Q: What is the target, and where does the binder sit on it? These are the starting sequences.

Target: MNIGEASKTSKVSAKMIRYYEQIGLIPAAQRNSSGYRAYSRIDVHRLHFIRRARNLGFSVAETKDLLGLWHDQSRQSSDVKHVAQEHLAELDRRIESMRQMADTLKALIRCCAGDDRPNCPILHTLEQPDDKEQEPAARTGAVLRRRRAGTPDEPASAC

Binder: QHLSYYYLNIVKIGVEASKKGDKEAMKELYEYIKENTGSEKGAEIFVNHLKDLDEDDEDDIFEMFLFLQEDIEAAKQ

The two are predicted to dock like this:
């Protein structure tokens, strides 16, 4: 099938199909007698697999690992389970971080909302020099533990 | 997950610069990706792919942002 048919069937855009080919996530497409890209049923199944894995939040590296296991006739289901368990643990860490960030913002809003002070803690917090995130998206597991989740009403009651 | 708006803005700026024909901006983006990923070929492929994108290809732009963030983070390990 052509790239347009592969795109429609897999729900991966034709532009992303070409990118996946260039980075080696899928094999280079074969050419038909007219010189156009031709995609086999196996190629479309790979694209569909990639789309599903990416939608679950698996990284490119994890998706490559899962693709390898999918094609490995000697694979064990414990190997696939391990990759999924590591991903679930990472998702749980992200959820907890986001919850802590939300709790911090709630406390700042309580301190700032509707009082007579000219400056509010939200603006002060946002004005701080960014010395903790100058690296582009450095999510290398440096999760700051927020004490607010384990301590009832500490900052909000001070306001 | 910690989604960095920094990388998302880089991809959006790259797509916009490509549409404007801003070759200097595209060269700066290439050098940035090359330095932070350690991959000259990967940086070339990434930047060249941004030339195929339109500003309304929102899902593709988001996926390219995720690729960028993951590649840079992997290079730091």

A: The target is a Cu(I)-responsive transcriptional regulator from Pseudomonadota. Its mostly helical site has a hydrophobic patch of Met16, Tyr19, Tyr20, Ile23 and Val60, along with the positively charged Lys15 and Arg54. The 77-residue minibinder meets it with helices 3 and 4 and the loop between them. All structures and outcomes here are computed rather than measured, so real binding may differ.

Q: Is the first round, S4L+D60M, a gain or a loss for binding?

A: A large predicted loss. Binder Asp60, in helix 4, hydrogen-bonds to target Ser13 and rests against Met16, while binder Ser4 sits in a loop with no lasting target contact. The variant cannot be placed reliably on the target. Losing the hydrogen bond may matter, but the two edits are not separated. The starting design remains the incumbent, meaning the best so far.

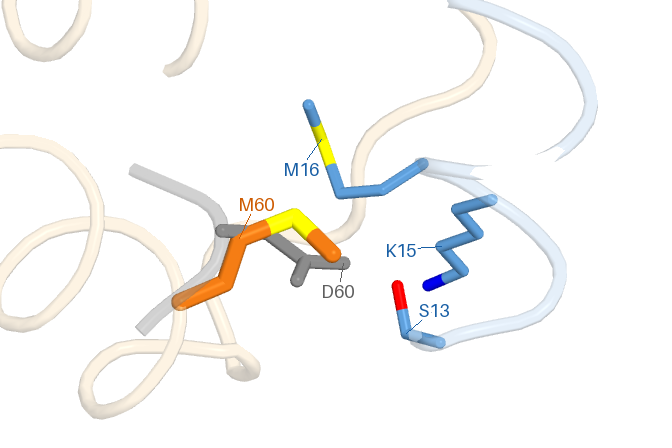
D60M laid onto the earlier design's pose, with the old side chain gray, the new one orange, and target Ser13, Lys15 and Met16 blue. Throughout, dashed lines are the polar contacts of just the one model drawn; only those that persist from model to model count as bonds in the text.

Q: How does Y32R+E63I alter the interaction?

A: The modelled interaction is greatly diminished, with no dependable pose. Binder Tyr32, in helix 2, has no steady partner on the target, but Glu63 in helix 4 touches target Met16, hydrogen-bonds to Tyr20 and forms a salt bridge with Arg54. Isoleucine can make neither polar contact, a plausible cause.

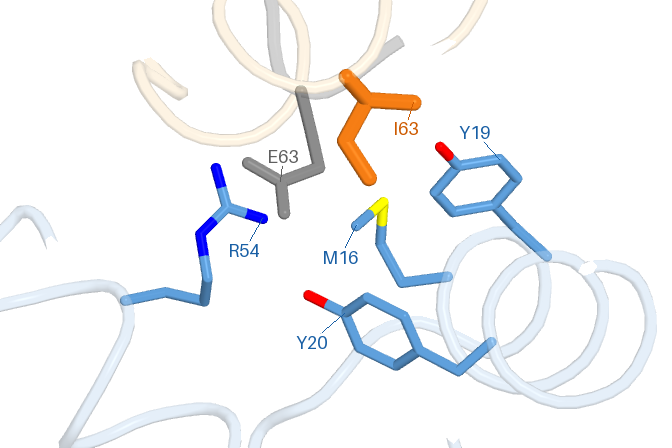
E63I beside target Met16, Tyr19, Tyr20 and Arg54.

Q: Following H49M+D60A, how does the binder compare with the incumbent?

A: It is predicted to bind far worse. Binder His49, in helix 3, lies against target Lys15 and Tyr19, and alanine at 60 cannot keep the hydrogen bond to target Ser13. The variant's placement is too uncertain to show what either new side chain does.

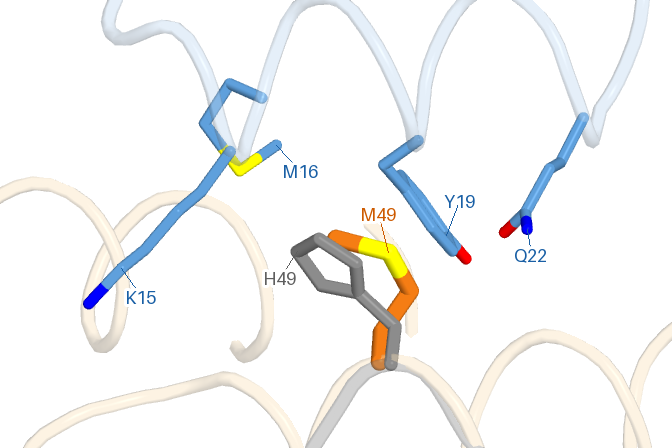
H49M laid onto the earlier pose, near target Lys15, Met16, Tyr19 and Gln22.

Q: Is L53Q+D60N harmful or helpful to the complex?

A: Very harmful in the prediction, which finds no convincing arrangement. Binder Leu53, in the loop, leans on target Lys15. Glutamine makes that spot polar, while asparagine removes the charge from binder Asp60, next to target Ser13 and Met16. Either change could be responsible.

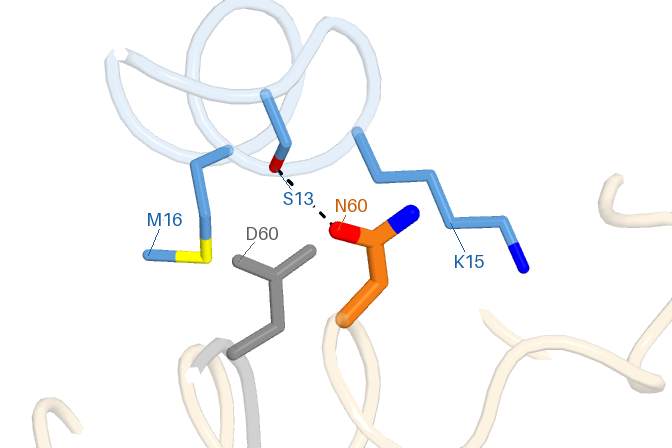
D60N beside target Ser13, Lys15 and Met16.

Q: If I13N is made, does binding suffer?

A: No, predicted binding actually improves, and I13N is carried forward. Binder position 13 is in helix 1, and neither isoleucine nor asparagine there keeps contact with the target, so the contacts do not explain the gain.

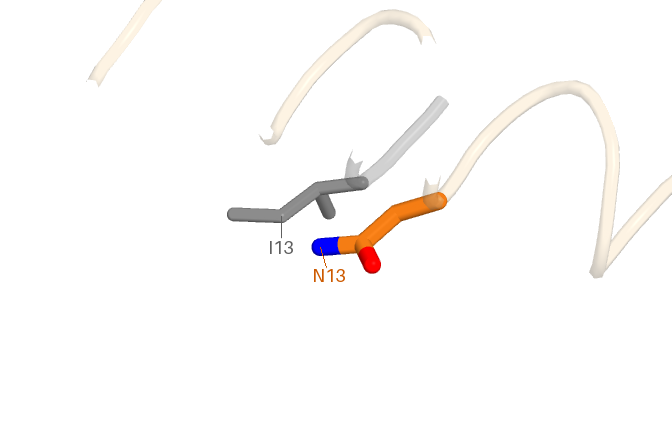
I13N, with no target residue close enough to be drawn.

Q: Suppose Q1K+L53Y+D54Q is introduced. What happens?

A: Binding is expected to weaken sharply, and the pose becomes uncertain. All three are binder loop positions: Gln1 grazes target Arg94, Leu53 rests on target Lys15, and Asp54 forms a salt bridge with that lysine. Disturbing two partners of Lys15 may be costly, though no edit is isolated.

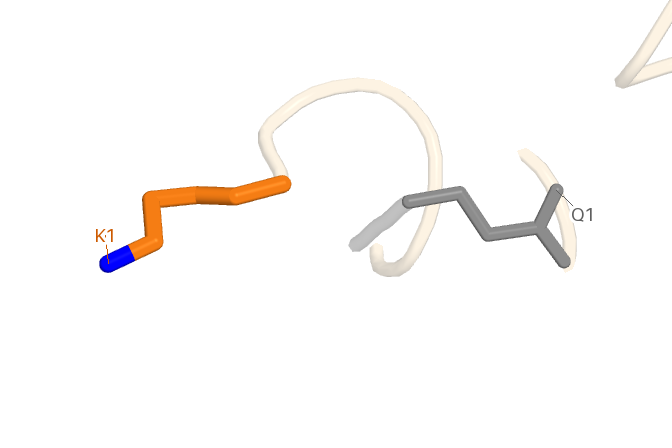
Q1K laid onto the earlier pose, with no target residue near enough to be drawn.

Q: Is D60L+F67I a gain or a loss?

A: A predicted gain, and both helix 4 edits join the incumbent. Binder Leu60 gives up the hydrogen bond to target Ser13 but reaches Lys15 and Tyr19 as well as Met16. Binder Phe67 spans target Met16, Tyr19, Tyr20, Ile23, Arg54 and Val60, whereas the smaller Ile67 keeps only Tyr19 and Val60. Binder Leu53 also leaves target Lys15. The new hydrophobic pair may fit the patch better, but the credit belongs to the two together.

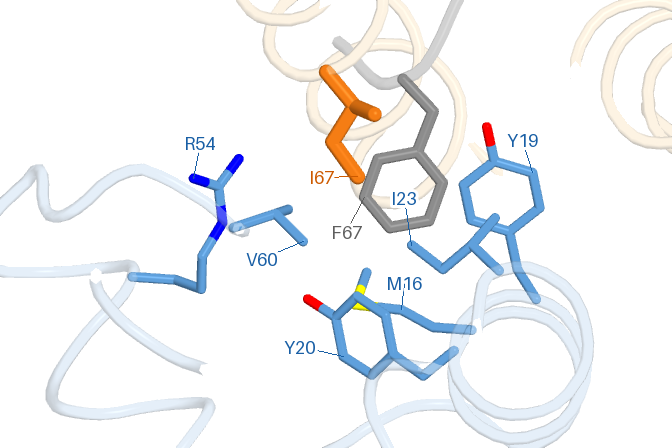
F67I among target Met16, Tyr19, Tyr20, Ile23, Arg54 and Val60.

Q: How does H49M+L60A+L66K alter the interaction?

A: The computed interaction is enhanced, and all three edits are kept. Binder His49 touches target Arg18, Tyr19 and Gln22, while Met49 lies across Lys15, Met16 and Tyr19. Binder Ala60 retains only target Met16, and binder Leu53 returns to target Lys15. In helix 4, Lys66 puts a positive charge near target Arg54, which the leucine only brushed.

Perhaps the small alanine leaves room for methionine to cover the patch. The same residues at 49 and 60 fare badly in the starting design, so their value appears to depend on the rest of the binder.

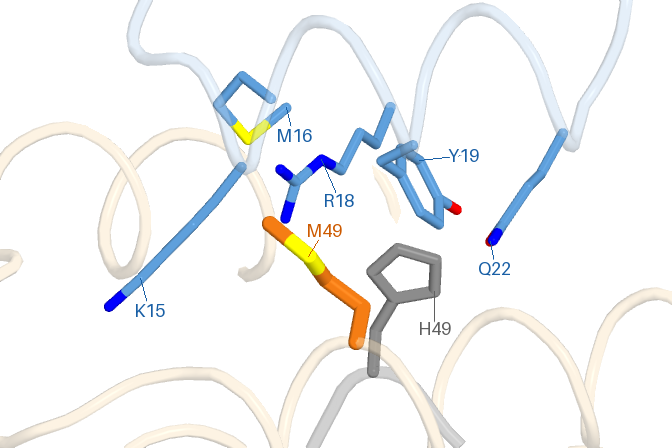
H49M beside target Lys15, Met16, Arg18, Tyr19 and Gln22.

Q: Following K66L, how does the binder compare with the incumbent?

A: It is predicted to bind comparably, so Lys66 stays. Leucine removes the like charge near target Arg54 and makes only a glancing contact. Any repulsion seems to cost little, which suggests that the previous round's gain comes from H49M+L60A.

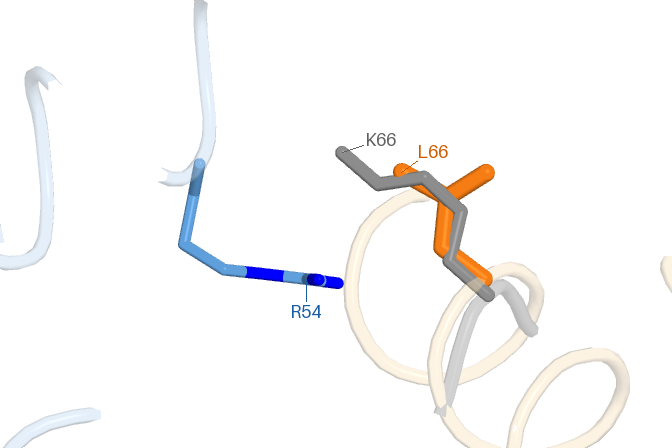
K66L beside target Arg54.

Q: Is Q1N+E63D harmful or helpful?

A: Very harmful, as modelled. Binder position 1 has no stable target contact with either residue. Asp63 keeps the bonds to target Tyr20 and Arg54 and still touches Met16, but no longer packs against Tyr20. Binder Leu53 and Asp57 also lose target Lys15, including the salt bridge from Asp57.

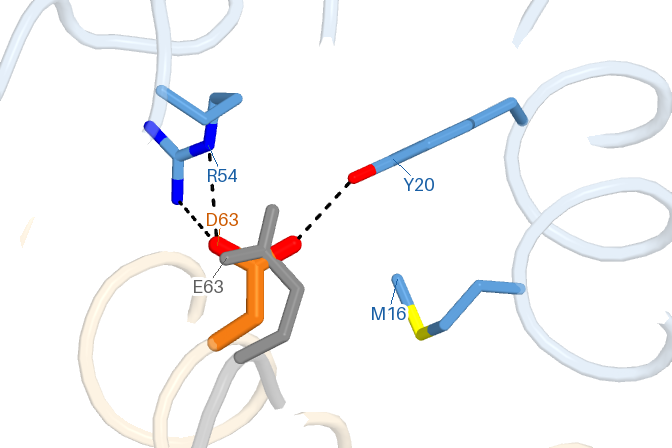
E63D beside target Met16, Tyr20 and Arg54.

Q: If Q1M+D52T is made, does binding suffer?

A: No, it is expected to hold steady, and the incumbent stays. Binder Met1 just reaches target Arg94. In helix 3, Thr52 keeps the backbone hydrogen bond that Asp52 makes to target Lys15, probably because such a bond depends little on the side chain.

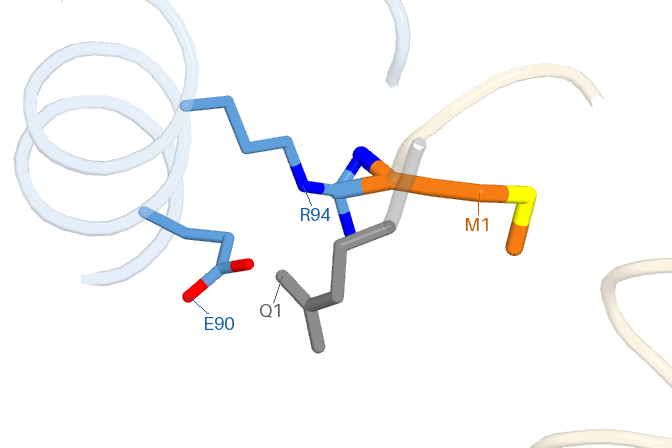
Q1M near target Glu90 and Arg94.

Q: Suppose M49I is introduced. What happens?

A: Predicted binding weakens greatly. Binder Met49 reaches target Lys15, Met16 and Tyr19, but Ile49 touches only Tyr19. Both are hydrophobic, so shape is the likely issue: isoleucine is shorter and branches near the backbone, while methionine can stretch along the surface.

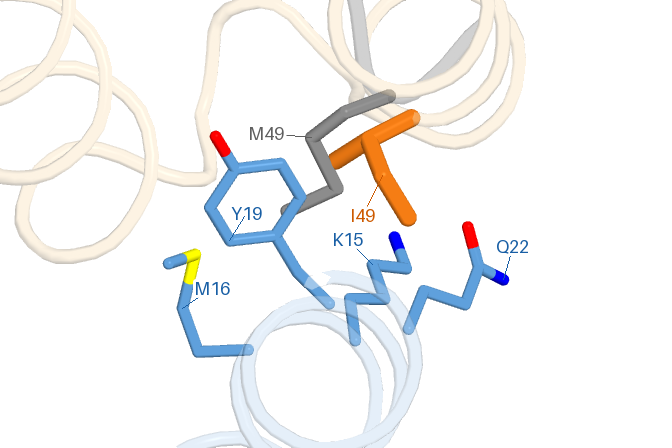
M49I beside target Lys15, Met16, Tyr19 and Gln22.

Q: Is E63R a gain or a loss?

A: A large predicted loss, leaving no trustworthy pose. Binder Glu63 pairs with target Arg54 and hydrogen-bonds to Tyr20. Arginine reverses the charge and adds bulk, probably turning an attraction into a repulsion.

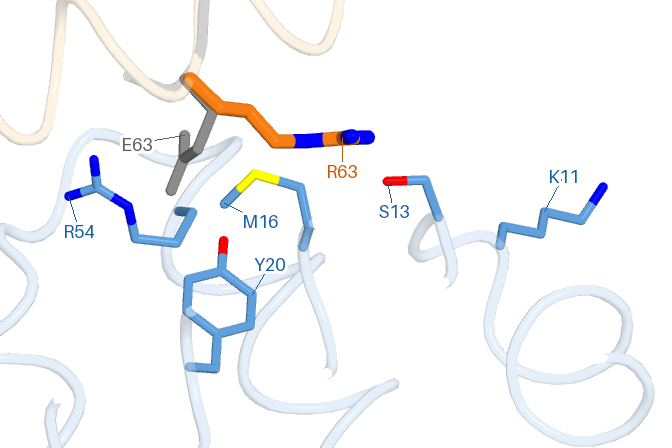
E63R laid onto the earlier pose, near target Lys11, Ser13, Met16, Tyr20 and Arg54.

Q: How does D57E+I67A alter the interaction?

A: It is strongly diminished in the prediction, and the binder's position is unclear. Glutamate lengthens the binder loop side chain that pairs with target Lys15, while alanine removes most of the bulk that binder Ile67 sets against target Tyr19 and Val60. A displaced salt bridge, a hydrophobic gap or both could explain it.

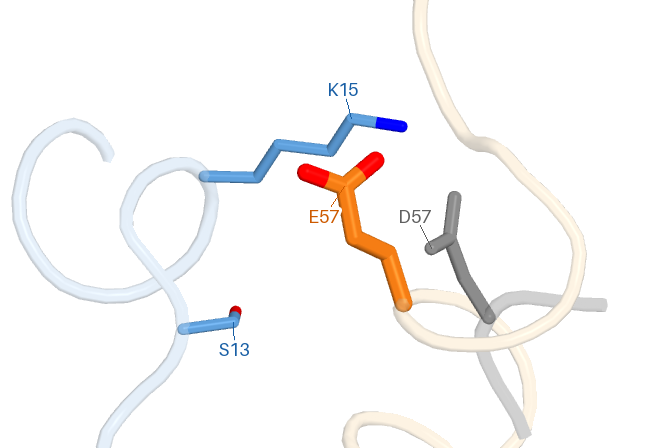
D57E laid onto the earlier pose, near target Ser13 and Lys15.

Q: Following D52P+E70D, how does the binder compare?

A: It is predicted to bind far worse than the incumbent, without a settled pose. Proline may distort binder helix 3 where its backbone bonds to target Lys15. Binder Glu70, in helix 4, forms a salt bridge with target Arg54, touches Ser59 and hydrogen-bonds to the backbone of Val60, and aspartate may fall short of them. The round cannot separate these effects.

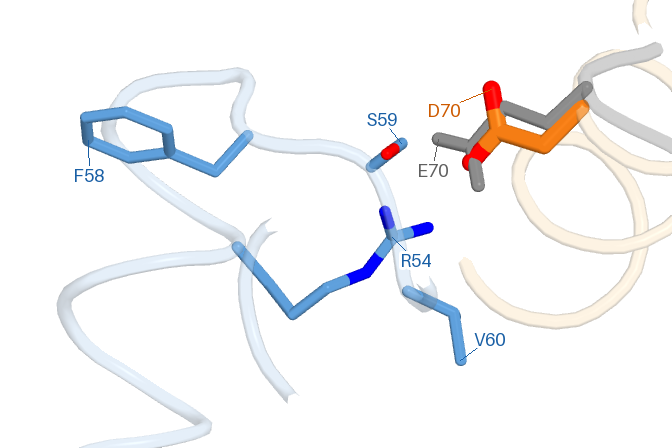
E70D laid onto the earlier pose, near target Arg54, Phe58, Ser59 and Val60.

Q: Is H2M+E70N harmful or helpful?

A: Harmful, as computed. Binder Met2, in a loop, gains a contact with target Met101 that histidine lacks. Binder Asn70, however, loses the bonds to target Arg54 and Val60 and only skims Ser59. That loss seems to outweigh anything the new contact adds.

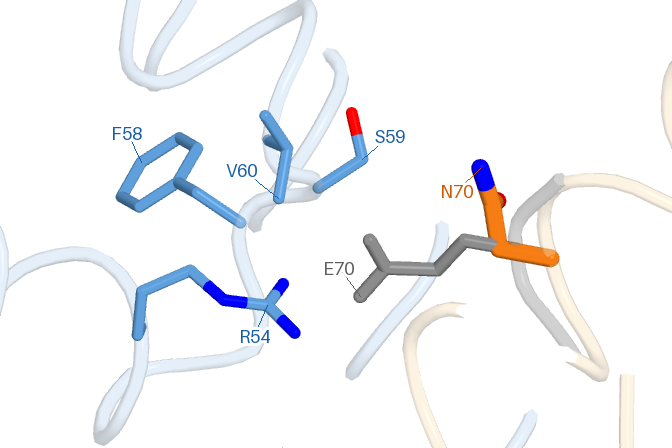
E70N beside target Arg54, Phe58, Ser59 and Val60.

Q: If L53Y+E63Q is made, does binding suffer?

A: Yes, predicted binding suffers. Binder Tyr53 hardly meets target Lys15, where leucine rests against it. Binder Gln63 keeps target Met16 but loses Tyr20 and Arg54. Elsewhere, binder Met49 trades target Met16 for Arg18 and a backbone hydrogen bond to Lys15, binder Ile45 gains target Ile23, and binder Lys66 is no longer near target Arg54. The missing salt bridge is a plausible cause, though both edits may contribute.

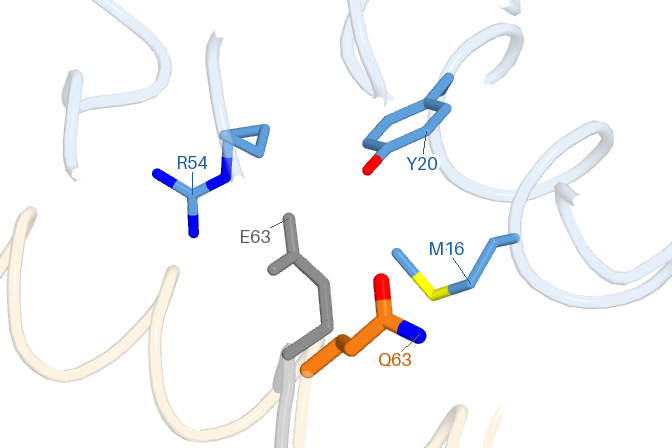
E63Q beside target Met16, Tyr20 and Arg54.

Q: Suppose E63D is introduced alone. What happens?

A: Binding is expected to weaken sharply, so this edit suffices without Q1N. Binder Asp63 again keeps its polar bonds but loses the packing against target Tyr20, and binder Leu53 and Asp57 again release target Lys15. Holding those bonds with a shorter side chain may shift the binder and pull its loop away.

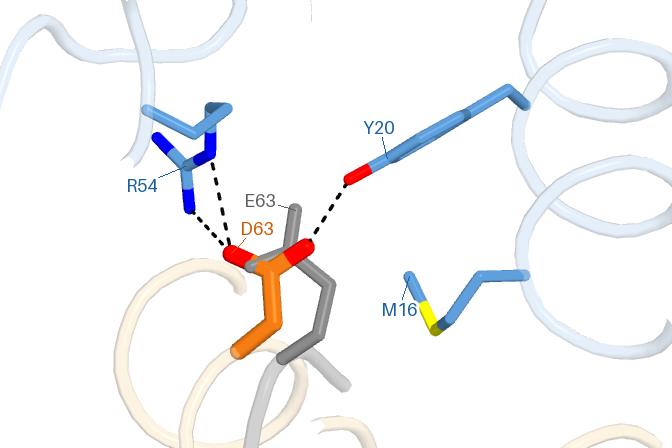
E63D with target Met16, Tyr20 and Arg54.

Q: Is K66R a gain or a loss?

A: Seemingly neither; the prediction is a wash, and Lys66 stays. Binder Arg66 adds a hydrogen bond to the backbone of target Arg54 but, like lysine, holds a positive charge near it. The extra bond brings no evident benefit.

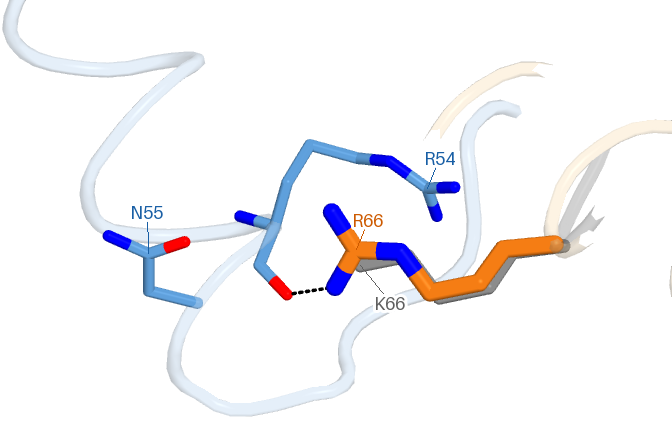
K66R beside target Arg54 and Asn55.

Q: Which design is best overall?

A: The one carrying I13N+H49M+D60A+L66K+F67I relative to the start. It is predicted to bind far better than the starting design, and its interface is modelled with confidence.

Its sequence is: QHLSYYYLNIVKNGVEASKKGDKEAMKELYEYIKENTGSEKGAEIFVNMLKDLDEDDEDAIFEMFKILQEDIEAAKQ

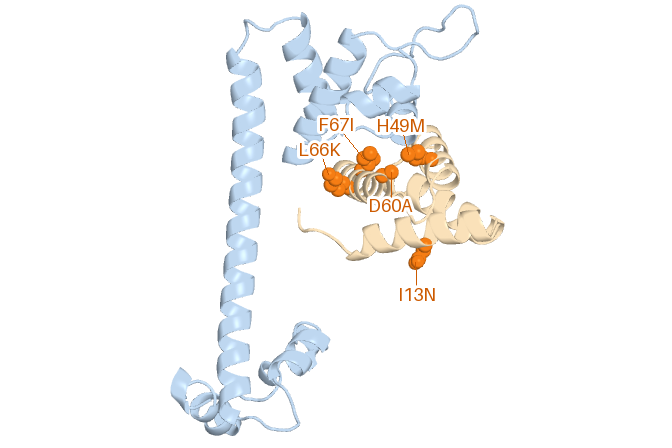
The whole final complex, with the target pale blue, the binder pale orange and the side chains that differ from the start as orange spheres.

Q: What does this target want from a binder?

A: The predictions favor a hydrophobic core with acidic partners for the target's positive charges. Binder Ile45, Met49, Ala60, Met64 and Ile67 cover the patch around target Met16 and Tyr19. Position 49 does best with a long, flexible methionine, at least alongside Ala60 and Ile67, so these positions are best judged together.

For target Arg54, the predictions favor glutamates at binder 63 and 70, which also bond to target Tyr20 and the backbone of Val60, respectively. The evidence is firmest at 63, where both length and charge seem to matter. Target Lys15 is held by binder Leu53, Asp57 and the backbone at 52. Binder position 66 accepts leucine, lysine or arginine, and binder Asn13 is favored for reasons the contacts leave open.

The clearest things to avoid are shortening binder Glu63, reversing its charge, and putting isoleucine at 49. Proline at 52, alanine at 67, shorter side chains at 70 and changes to the loop facing target Lys15 also deserve caution, though they appear only in combined edits.